Substitutions in an antibody Fv against a helix-turn-helix protein

The surface this antibody covers is a polar patch of short helices and connecting loops, dotted with lysines, glutamates and an arginine. It belongs to an HTH cro/C1-type domain-containing protein from Enterocloster bolteae, and the sequence shown may be just one domain of it. Every structure and change in binding described here is a computational prediction, not an experimental observation.

Target: MHIEIDLERLLKEKHKSKNFVCEECGLQRTQFNNYCKNKVSRVDLTILAKMCACLDCTPNDILKIVKETAKDE

Starting Fv: VH: EVQLVESGGGLVQPGGSLRLSCAASGFTFSIRKMHWVRQAPGKGLEWLGEILASSGLADYADSVKGRFTISADTSKNTAYLQMNSLRAEDTAVYYCARLGSRHDGAAFAYWGQGTLVTVSS VL: DIQMTQSPSSLSASVGDRVTITCRASQDNGSPLAWYQQKPGKAPKLLIYSTSNLESGVPSRFSGSGSGTDFTLTISSLQPEDFATYYCQQDDDDSFTFGQGTKVEIK

A model of the two together, with the target as the first chain:
């Protein structure tokens, strides 16, 4: 069981751009892309709160529990 | 209300350097990204890079990485494009631009008038 | 990186004609698409944002549509002031990418 960040789907649903979130959260585009691509193992709680505020969502909308399913199944 | 004014264009020799300025007004500069876009004569638009003024952190198009530097001075509401190692193919009109609508934030609603840079021996 | 290909590269049309310009992305990145008008010696002007929304002050004869990789700008009844070059654009992961442009000429 692990957690994935589900930001790209949420952006489409909310009709928001990556730039919108970067400006609201004070993030460089590369930093935000690392979250979107799950190239991080930590999430700054301040950044998480800002993302929830600007996307009008909860942490559960961004952080998804993924059960370990073998890829060859 | 939103106004962007580029300056600093001119004639420069290959290998030379030039710094462009984008004076901004009519919005809170520190919380917005400023972008640079160029257009070679008779050609299309090419995005060059962006800076978030409050952080001073910039991102660049691959075509100009290492040669161009974007900076901002929030006390002057001004973004800069430092161009080094200029080549003939850098000849273009250079625009600064800002994205529009906070909801969409993916389209350039505000443009300056452009400043011409000519790289010629 | 996404490549944006516009069709046609140029066209000739008469006042009153319905004009359709297409823009094709090399892949679907889910980003909204914008359309710009540019007249000689002038900066680009935003016409359409978020694929189909008119920017403030843009005449209703302009419309945008499309999804995935295929997008269309339509001018329902061409006017003399519409002779210009039109560009599409998307926000890519690492950059902003413009189409090569479509020149609309009067003939």
């Amino acid at each position: 069981m692990h957690i994935e960040i589900d930001l790209e789907r949420l952006l489409k649903e909310k009709h928001k751009s990556k730039n919108f979130v970067c400006e609201e959260c004070g993030l460089q585009r590369t930093q935000f892309n690392n979250y979107c691509k799950n190239k991080v193992s930590r999430v700054d709680l301040t950044i998480l709160a800002k993302m929830c505020a600007c996307l009008d969502c909860t942490p559960n909308d961004i952080l998804k529990i993924v059960k370990e399913t073998a890829k060859d199944e | 209300e939103v106004q962007l004014v580029e300056s600093g264009g001119g004639l420069v020799q290959p290998g030379g350097s030039l710094r462009l300025s984008c004076a901004a007004s009519g919005f809170t500069f520190s919380i917005r990204k400023m972008h640079w876009v160029r257009q070679a004569p008779g050609k299309g638009l090419e995005w060059l890079g962006e800076i978030l003024a409050s952080s001073g952190l910039a991102d660049y198009a691959d075509s100009v990485k290492g040669r161009f530097t974007i900076s901002a001075d929030t006390s002057k509401n001004t973004a800069y494009l430092q161009m080094n190692s200029l080549r003939a193919e850098d000849t273009a009109v250079y625009y600064c631009a800002r994205l529009g609508s906070r909801h969409d934030g993916a389209a350039f609603a505000y443009w300056g008038q452009g400043t011409l840079v000519t790289v010629s021996s | 990186d996404i490549q944006m290909t516009q069709s046609p590269s140029s066209l000739s049309a008469s006042v009153g004609d319905r004009v359709t310009i297409t823009c094709r992305a090399s892949q679907d990145n889910g980003s909204p698409l914008a359309w710009y008008q540019q007249k000689p010696g002038k900066a680009p002007k935003l016409l359409i944002y978020s694929t189909s929304n008119l920017e403030s002050g843009v005449p209703s004869r302009f419309s945008g549509s499309g999804s995935g990789t295929d997008f269309t700008l339509t001018i329902s009844s061409l006017q003399p002031e519409d002779f210009a070059t039109y560009y599409c654009q998307q926000d890519d992961d690492d950059s902003f990418t413009f189409g090569q442009g479509t020149k609309v000429e009067i003939k």

Antibody residues are marked HC (heavy chain) or LC (light chain), and unmarked residues belong to the target. Numbering runs sequentially along each chain rather than following an antibody scheme.

In the starting model, HC R32 forms a salt bridge with E23, and HC K33 hydrogen-bonds to N19 and E23. CDR-H2 lies along the loop from G26 to Q28, while CDR-H3 meets S17 and N19. In CDR-L3, LC D91 pairs with R29 and LC D93 with K18. Each mutant is built on the incumbent, the best design so far, and compared with it.

The first mutant combines HC R32E with LC D91E, and its predicted affinity is much lower. Both original residues form salt bridges, with E23 and R29 respectively. The HC substitution would set an acid against an acid, while the LC substitution keeps the charge but lengthens the side chain. The mutant cannot be placed reliably on the target, so its contacts are unknown, and either change could be responsible.

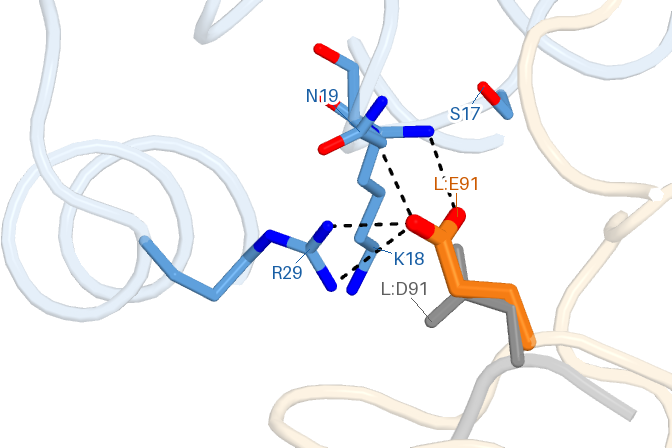
LC D91E beside S17, K18, N19 and R29, with the old side chain in gray, the new one in orange and target residues in blue. Dashes in these pictures mark polar contacts in a single prediction; the text goes by what most predictions agree on, which may be fewer bonds.

Pairing LC G30N with LC D91Y is predicted to diminish binding. LC G30, in CDR-L1, only grazes K12, whereas tyrosine at LC 91 removes a charged partner of R29. That loss is a plausible cause, but the binding geometry is again uncertain and the substitutions cannot be separated.

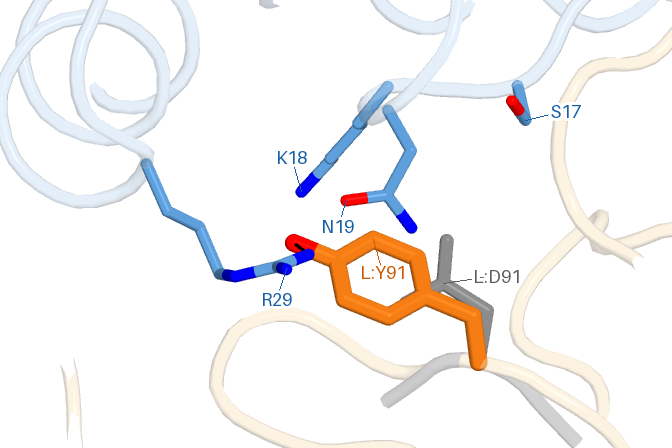
LC D91Y with target residues S17, K18, N19 and R29.

LC D92G, in CDR-L3, is expected to enhance affinity. This position hydrogen-bonds to R29 through its backbone, which glycine does equally. Elsewhere, HC H103 gains contacts with S17 and F20, LC D93 comes to rest against K37, and HC D104 gives up a bond to S17. Glycine may let the loop settle more comfortably, or ease the crowding of negative charge in a run of aspartates. This mutant becomes the incumbent.

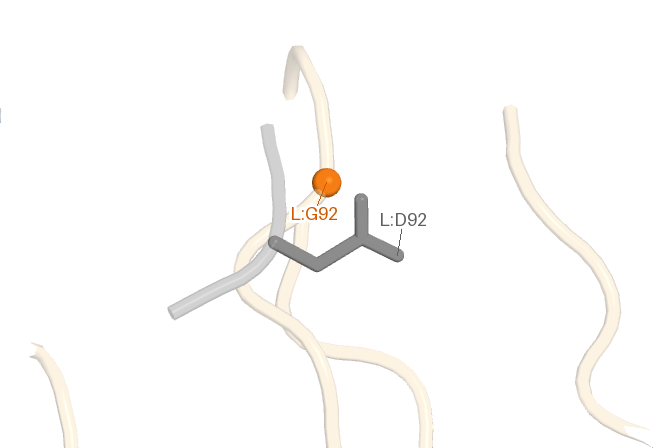
LC D92G, with no target residue near enough to be drawn.

With HC G100F, in CDR-H3, predicted affinity is lower. Neither glycine nor phenylalanine touches the target consistently, so the effect is probably indirect. HC S101 now lies against F20 and E23, but HC L99 leaves N19, and HC K33 and HC H103 lose hydrogen bonds to E23 and S17. A bulky ring in place of glycine may reshape the loop.

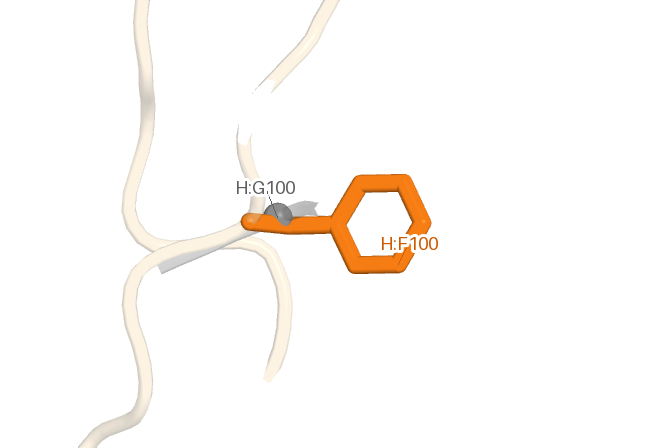
HC G100F, with the earlier binder overlaid on the new pose and no target residue close enough to show.

LC D91W is predicted to diminish binding sharply. A large, neutral ring replaces the aspartate that pairs with R29, and no dependable model of the complex emerges. Because this substitution stands alone, it points directly to LC 91, which seems to need a short acidic side chain.

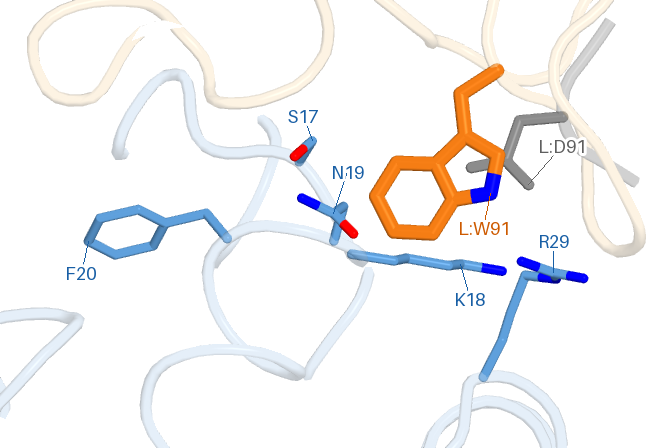
LC D91W with S17, K18, N19, F20 and R29 of the target.

HC L99K, in CDR-H3, is expected to reduce affinity. The leucine packs against N19, while the lysine forms a salt bridge with E23 instead. Despite some new contacts nearby, those of HC H103 with S17 and F20, and of LC D93 with K37, disappear. E23 already has a partner in HC R32, so another may add too little to repay the lost packing.

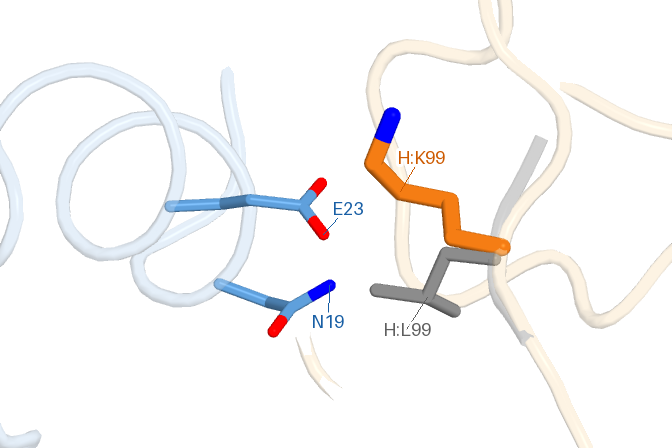
HC L99K with N19 and E23, the earlier binder superimposed on the new pose.

Predicted affinity is far lower when HC D59K is combined with HC G100Q. HC D59, in CDR-H2, hydrogen-bonds to T30 and the backbone of R29, and packs against that arginine. Lysine cannot accept those bonds and would bring like charges together. This remains an inference, since the mutant's placement is unreliable and HC G100 changes too.

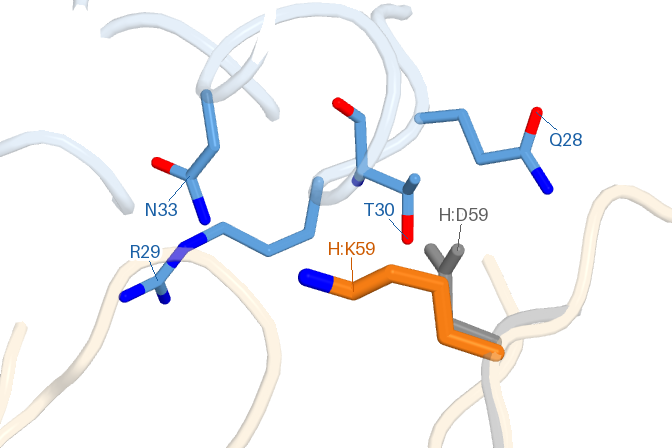
HC D59K near Q28, R29, T30 and N33, with the mutant overlaid on the earlier design's pose.

HC L52S together with LC G92D is expected to reduce affinity greatly, and no trustworthy pose is found. The LC substitution restores the original aspartate, so this mutant is simply the starting Fv with HC L52S. As the starting Fv does have a defined interface, the leucine appears to matter. It rests on G26, where the lack of a side chain exposes a flat stretch of backbone that serine is probably too small to cover.

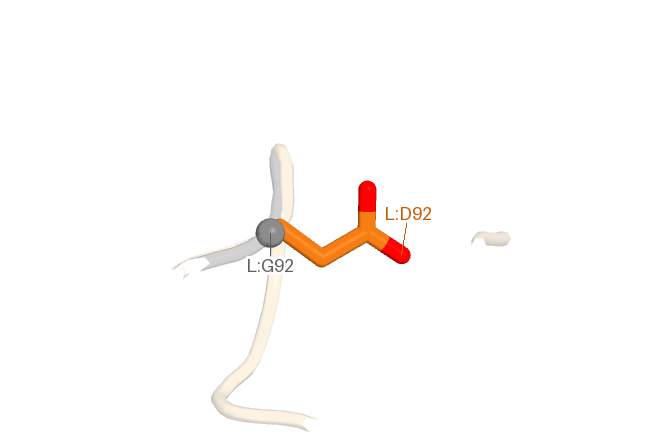
LC G92D, with the mutant laid over the earlier design's pose and no target residue within drawing distance.

A mutant carrying HC L99K and HC G100P is predicted to diminish binding. The lysine again trades packing on N19 for a salt bridge with E23, and proline makes no lasting contact. HC D104 picks up S17 and F20 as HC H103 lets them go. The result resembles that of HC L99K alone, with no sign that stiffening the loop rescues it.

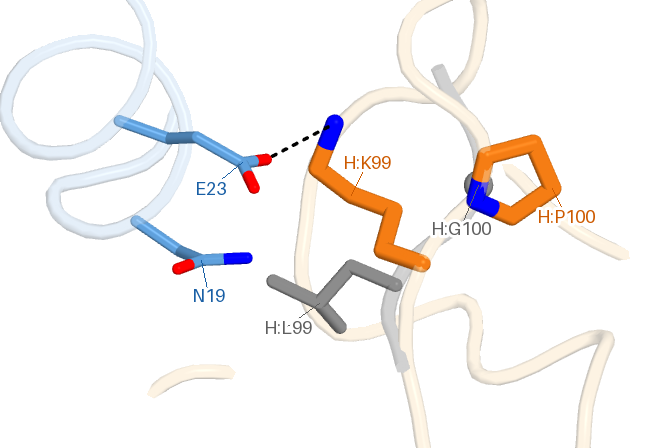
HC L99K and HC G100P with N19 and E23, the earlier binder overlaid on the new pose.

HC S55Q with LC F96E is predicted to boost binding. In CDR-H2, the serine has no stable contact, but the longer glutamine reaches the backbone of G26. In CDR-L3, the phenylalanine only brushes R29, whereas glutamate forms a salt bridge with it and hydrogen-bonds to N19. HC E50 now pairs with R29 as well, and LC D28 with K12, although the contacts of HC H103 with S17 and F20 are lost. Either substitution may contribute, and both pass into the new incumbent.

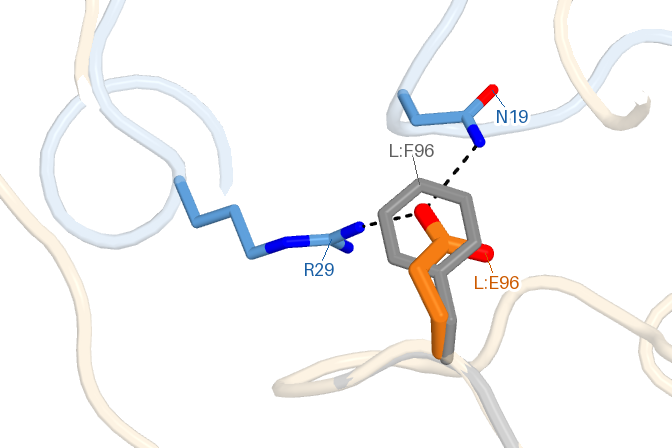
LC F96E with N19 and R29, the earlier binder superimposed on the new pose.

LC E96H gives a lower predicted affinity. Histidine packs against N19 but keeps neither the hydrogen bond to it nor the salt bridge with R29, and HC E50 also loses its pairing with that arginine. This single change suggests that a carboxylate at LC 96 helps organize the acidic cluster around R29.

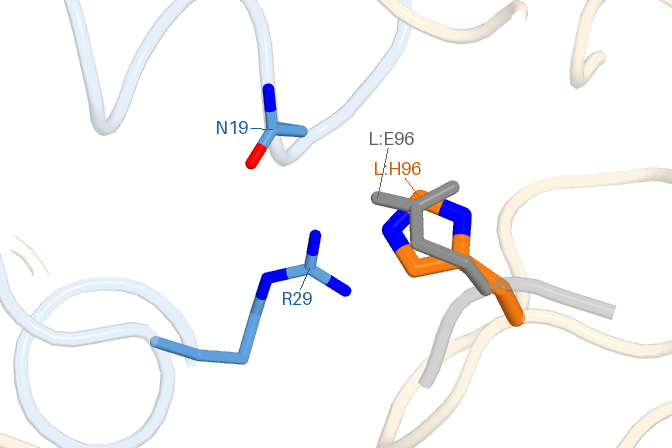
LC E96H with target residues N19 and R29.

LC S31K, in CDR-L1, leaves predicted affinity about the same. The serine skims K16 and S17, and the lysine sits near the like charge of K18, with small shifts in neighboring packing. A flexible side chain may be able to turn away from such repulsion. The incumbent stays.

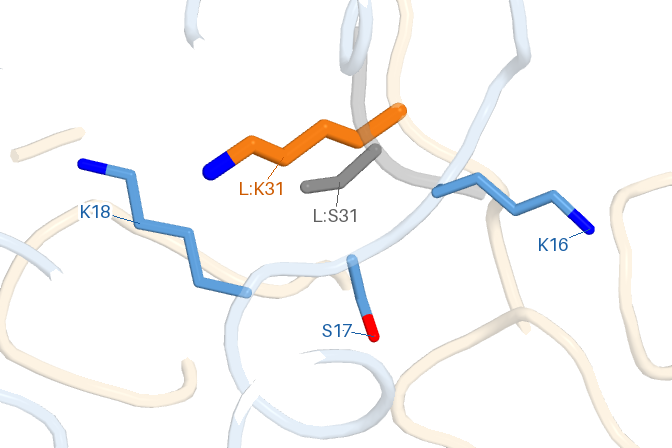
LC S31K beside K16, S17 and K18.

Combining LC N29D with LC D91A is expected to reduce affinity. LC 29 goes from a faint contact with K12 to no consistent one. In the incumbent, LC D91 packs against S17 and N19, hydrogen-bonds to the backbone of K18 and N19, and pairs with R29, while alanine merely grazes N19. LC D93 gains a salt bridge with K37, but LC D28 loses its own with K12. The missing aspartate at LC 91 is the likelier cause, though it is not tested alone.

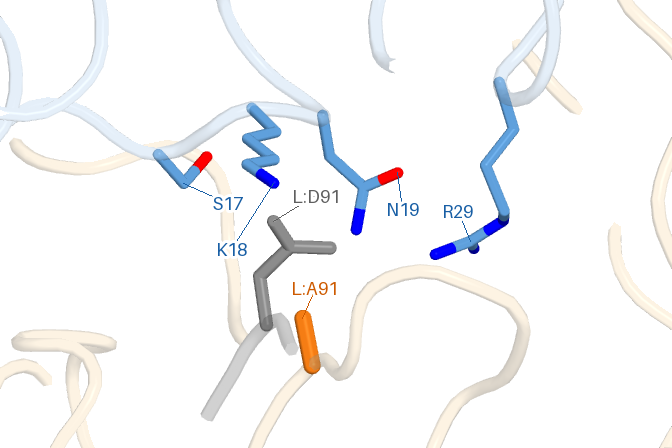
LC D91A with S17, K18, N19 and R29.

For HC L52I with LC D91A, predicted affinity is lower. Isoleucine keeps the packing on G26 and extends it to L27, but alanine again gives up the aspartate's network, hardly reaching R29. The shared LC D91A is the natural suspect, which leaves the merit of isoleucine unsettled.

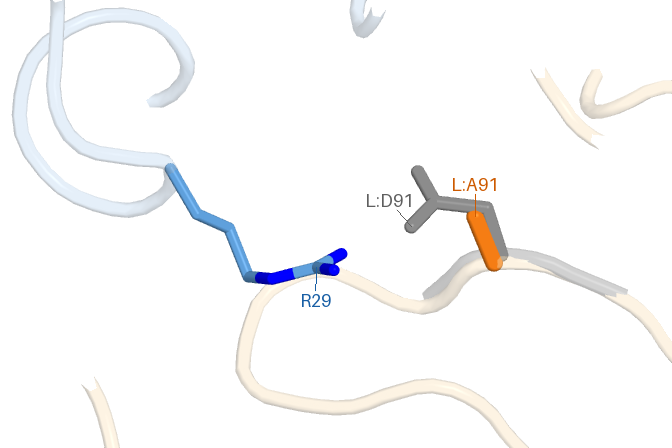
LC D91A with R29, the earlier binder overlaid on the new pose.

HC E50Y, in CDR-H2, is predicted to diminish binding severely. Tyrosine packs against R29 and hydrogen-bonds to its backbone, but the glutamate's salt bridge is gone. HC Q55 also loses its bond to G26, and HC D59 its packing on R29. Touching this arginine seems a poor replacement for balancing its charge, and the ring may displace its neighbors.

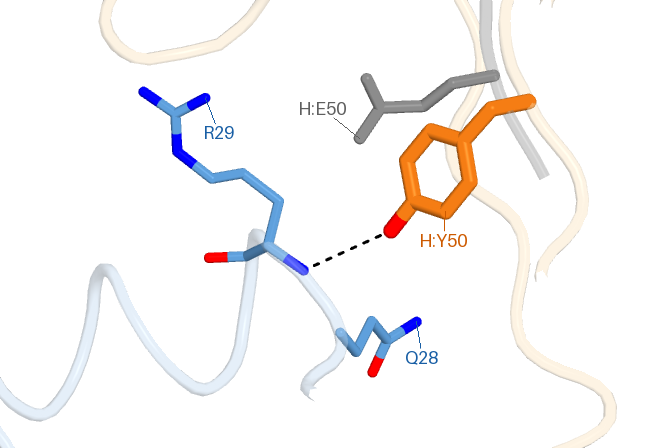
HC E50Y with Q28 and R29 of the target.

With LC D94N, in CDR-L3, expected affinity is essentially unchanged. Asparagine keeps the aspartate's hydrogen bond to N33, a neutral partner that probably has no need of a charge. A new salt bridge between HC R102 and E24 brings no clear net gain, and the substitution is not kept.

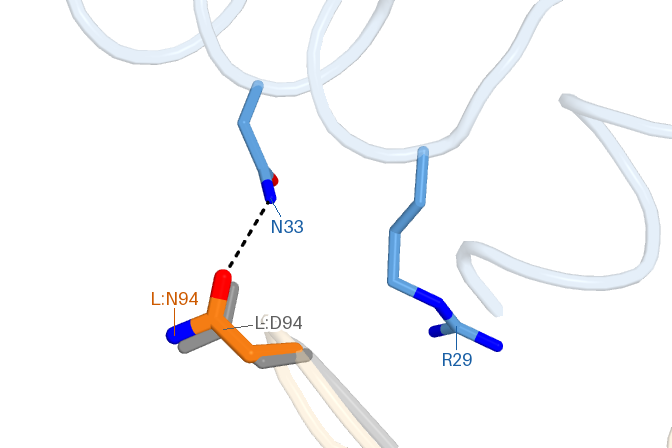
LC D94N with R29 and N33.

HC K33Y together with HC L57E is expected to enhance affinity. In CDR-H1, tyrosine preserves the hydrogen bonds to E23 and the backbone of L27, adds a bond to the backbone of R29, and packs against C22 and E23. In CDR-H2, the glutamate keeps the leucine's packing on Q28 and bonds to it through its own backbone. HC Q55 also settles against Q28, while HC D59 loses its contacts with R29. The ring plausibly fills its site better than lysine, but the credit belongs to the pair, and both are kept.

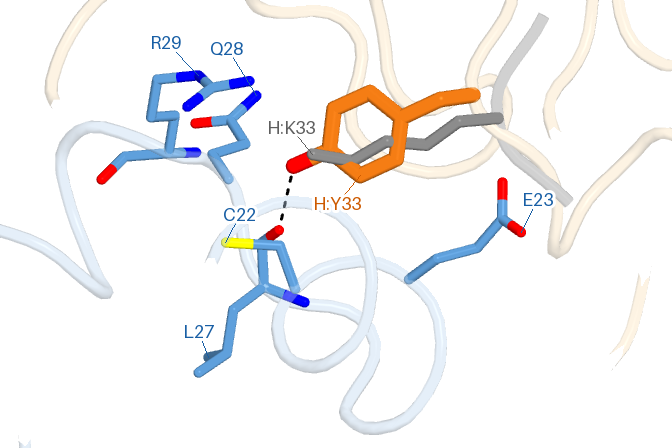
HC K33Y with C22, E23, L27, Q28 and R29.

That mutant is the best design overall, carrying HC K33Y, HC S55Q, HC L57E, LC D92G and LC F96E. Its interface is modelled with confidence, and its predicted affinity is far higher than that of the starting Fv.

Final Fv: VH: EVQLVESGGGLVQPGGSLRLSCAASGFTFSIRYMHWVRQAPGKGLEWLGEILASQGEADYADSVKGRFTISADTSKNTAYLQMNSLRAEDTAVYYCARLGSRHDGAAFAYWGQGTLVTVSS VL: DIQMTQSPSSLSASVGDRVTITCRASQDNGSPLAWYQQKPGKAPKLLIYSTSNLESGVPSRFSGSGSGTDFTLTISSLQPEDFATYYCQQDGDDSETFGQGTKVEIK

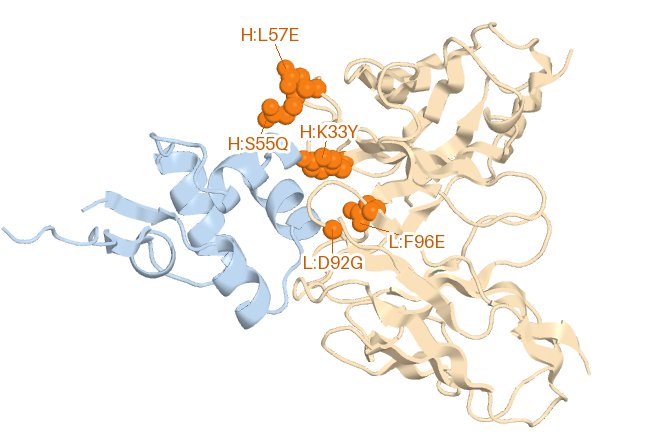
The whole final complex, with the target in pale blue, the binder in pale orange and side chains that differ from the start as orange spheres.

Above all, the predictions favor surrounding R29 with acids: glutamate at HC 50 and LC 96, and a short aspartate at LC 91, which also engages the backbone of K18 and N19. Aromatic replacements at these positions fare poorly. Glycine is preferred at LC 92, where the backbone makes the contact, and either aspartate or asparagine serves N33 from LC 94.

The models also favor covering the stretch from C22 to Q28, with a sizable aliphatic residue at HC 52 and, on evidence from paired substitutions, tyrosine at HC 33, glutamine at HC 55 and glutamate at HC 57. HC L99 and HC G100 are best left alone, since neither an extra salt bridge nor a bulkier loop improves predicted binding. Reversing the charge of HC R32 or HC D59, which face E23 and T30, also looks risky, although neither change is tested by itself.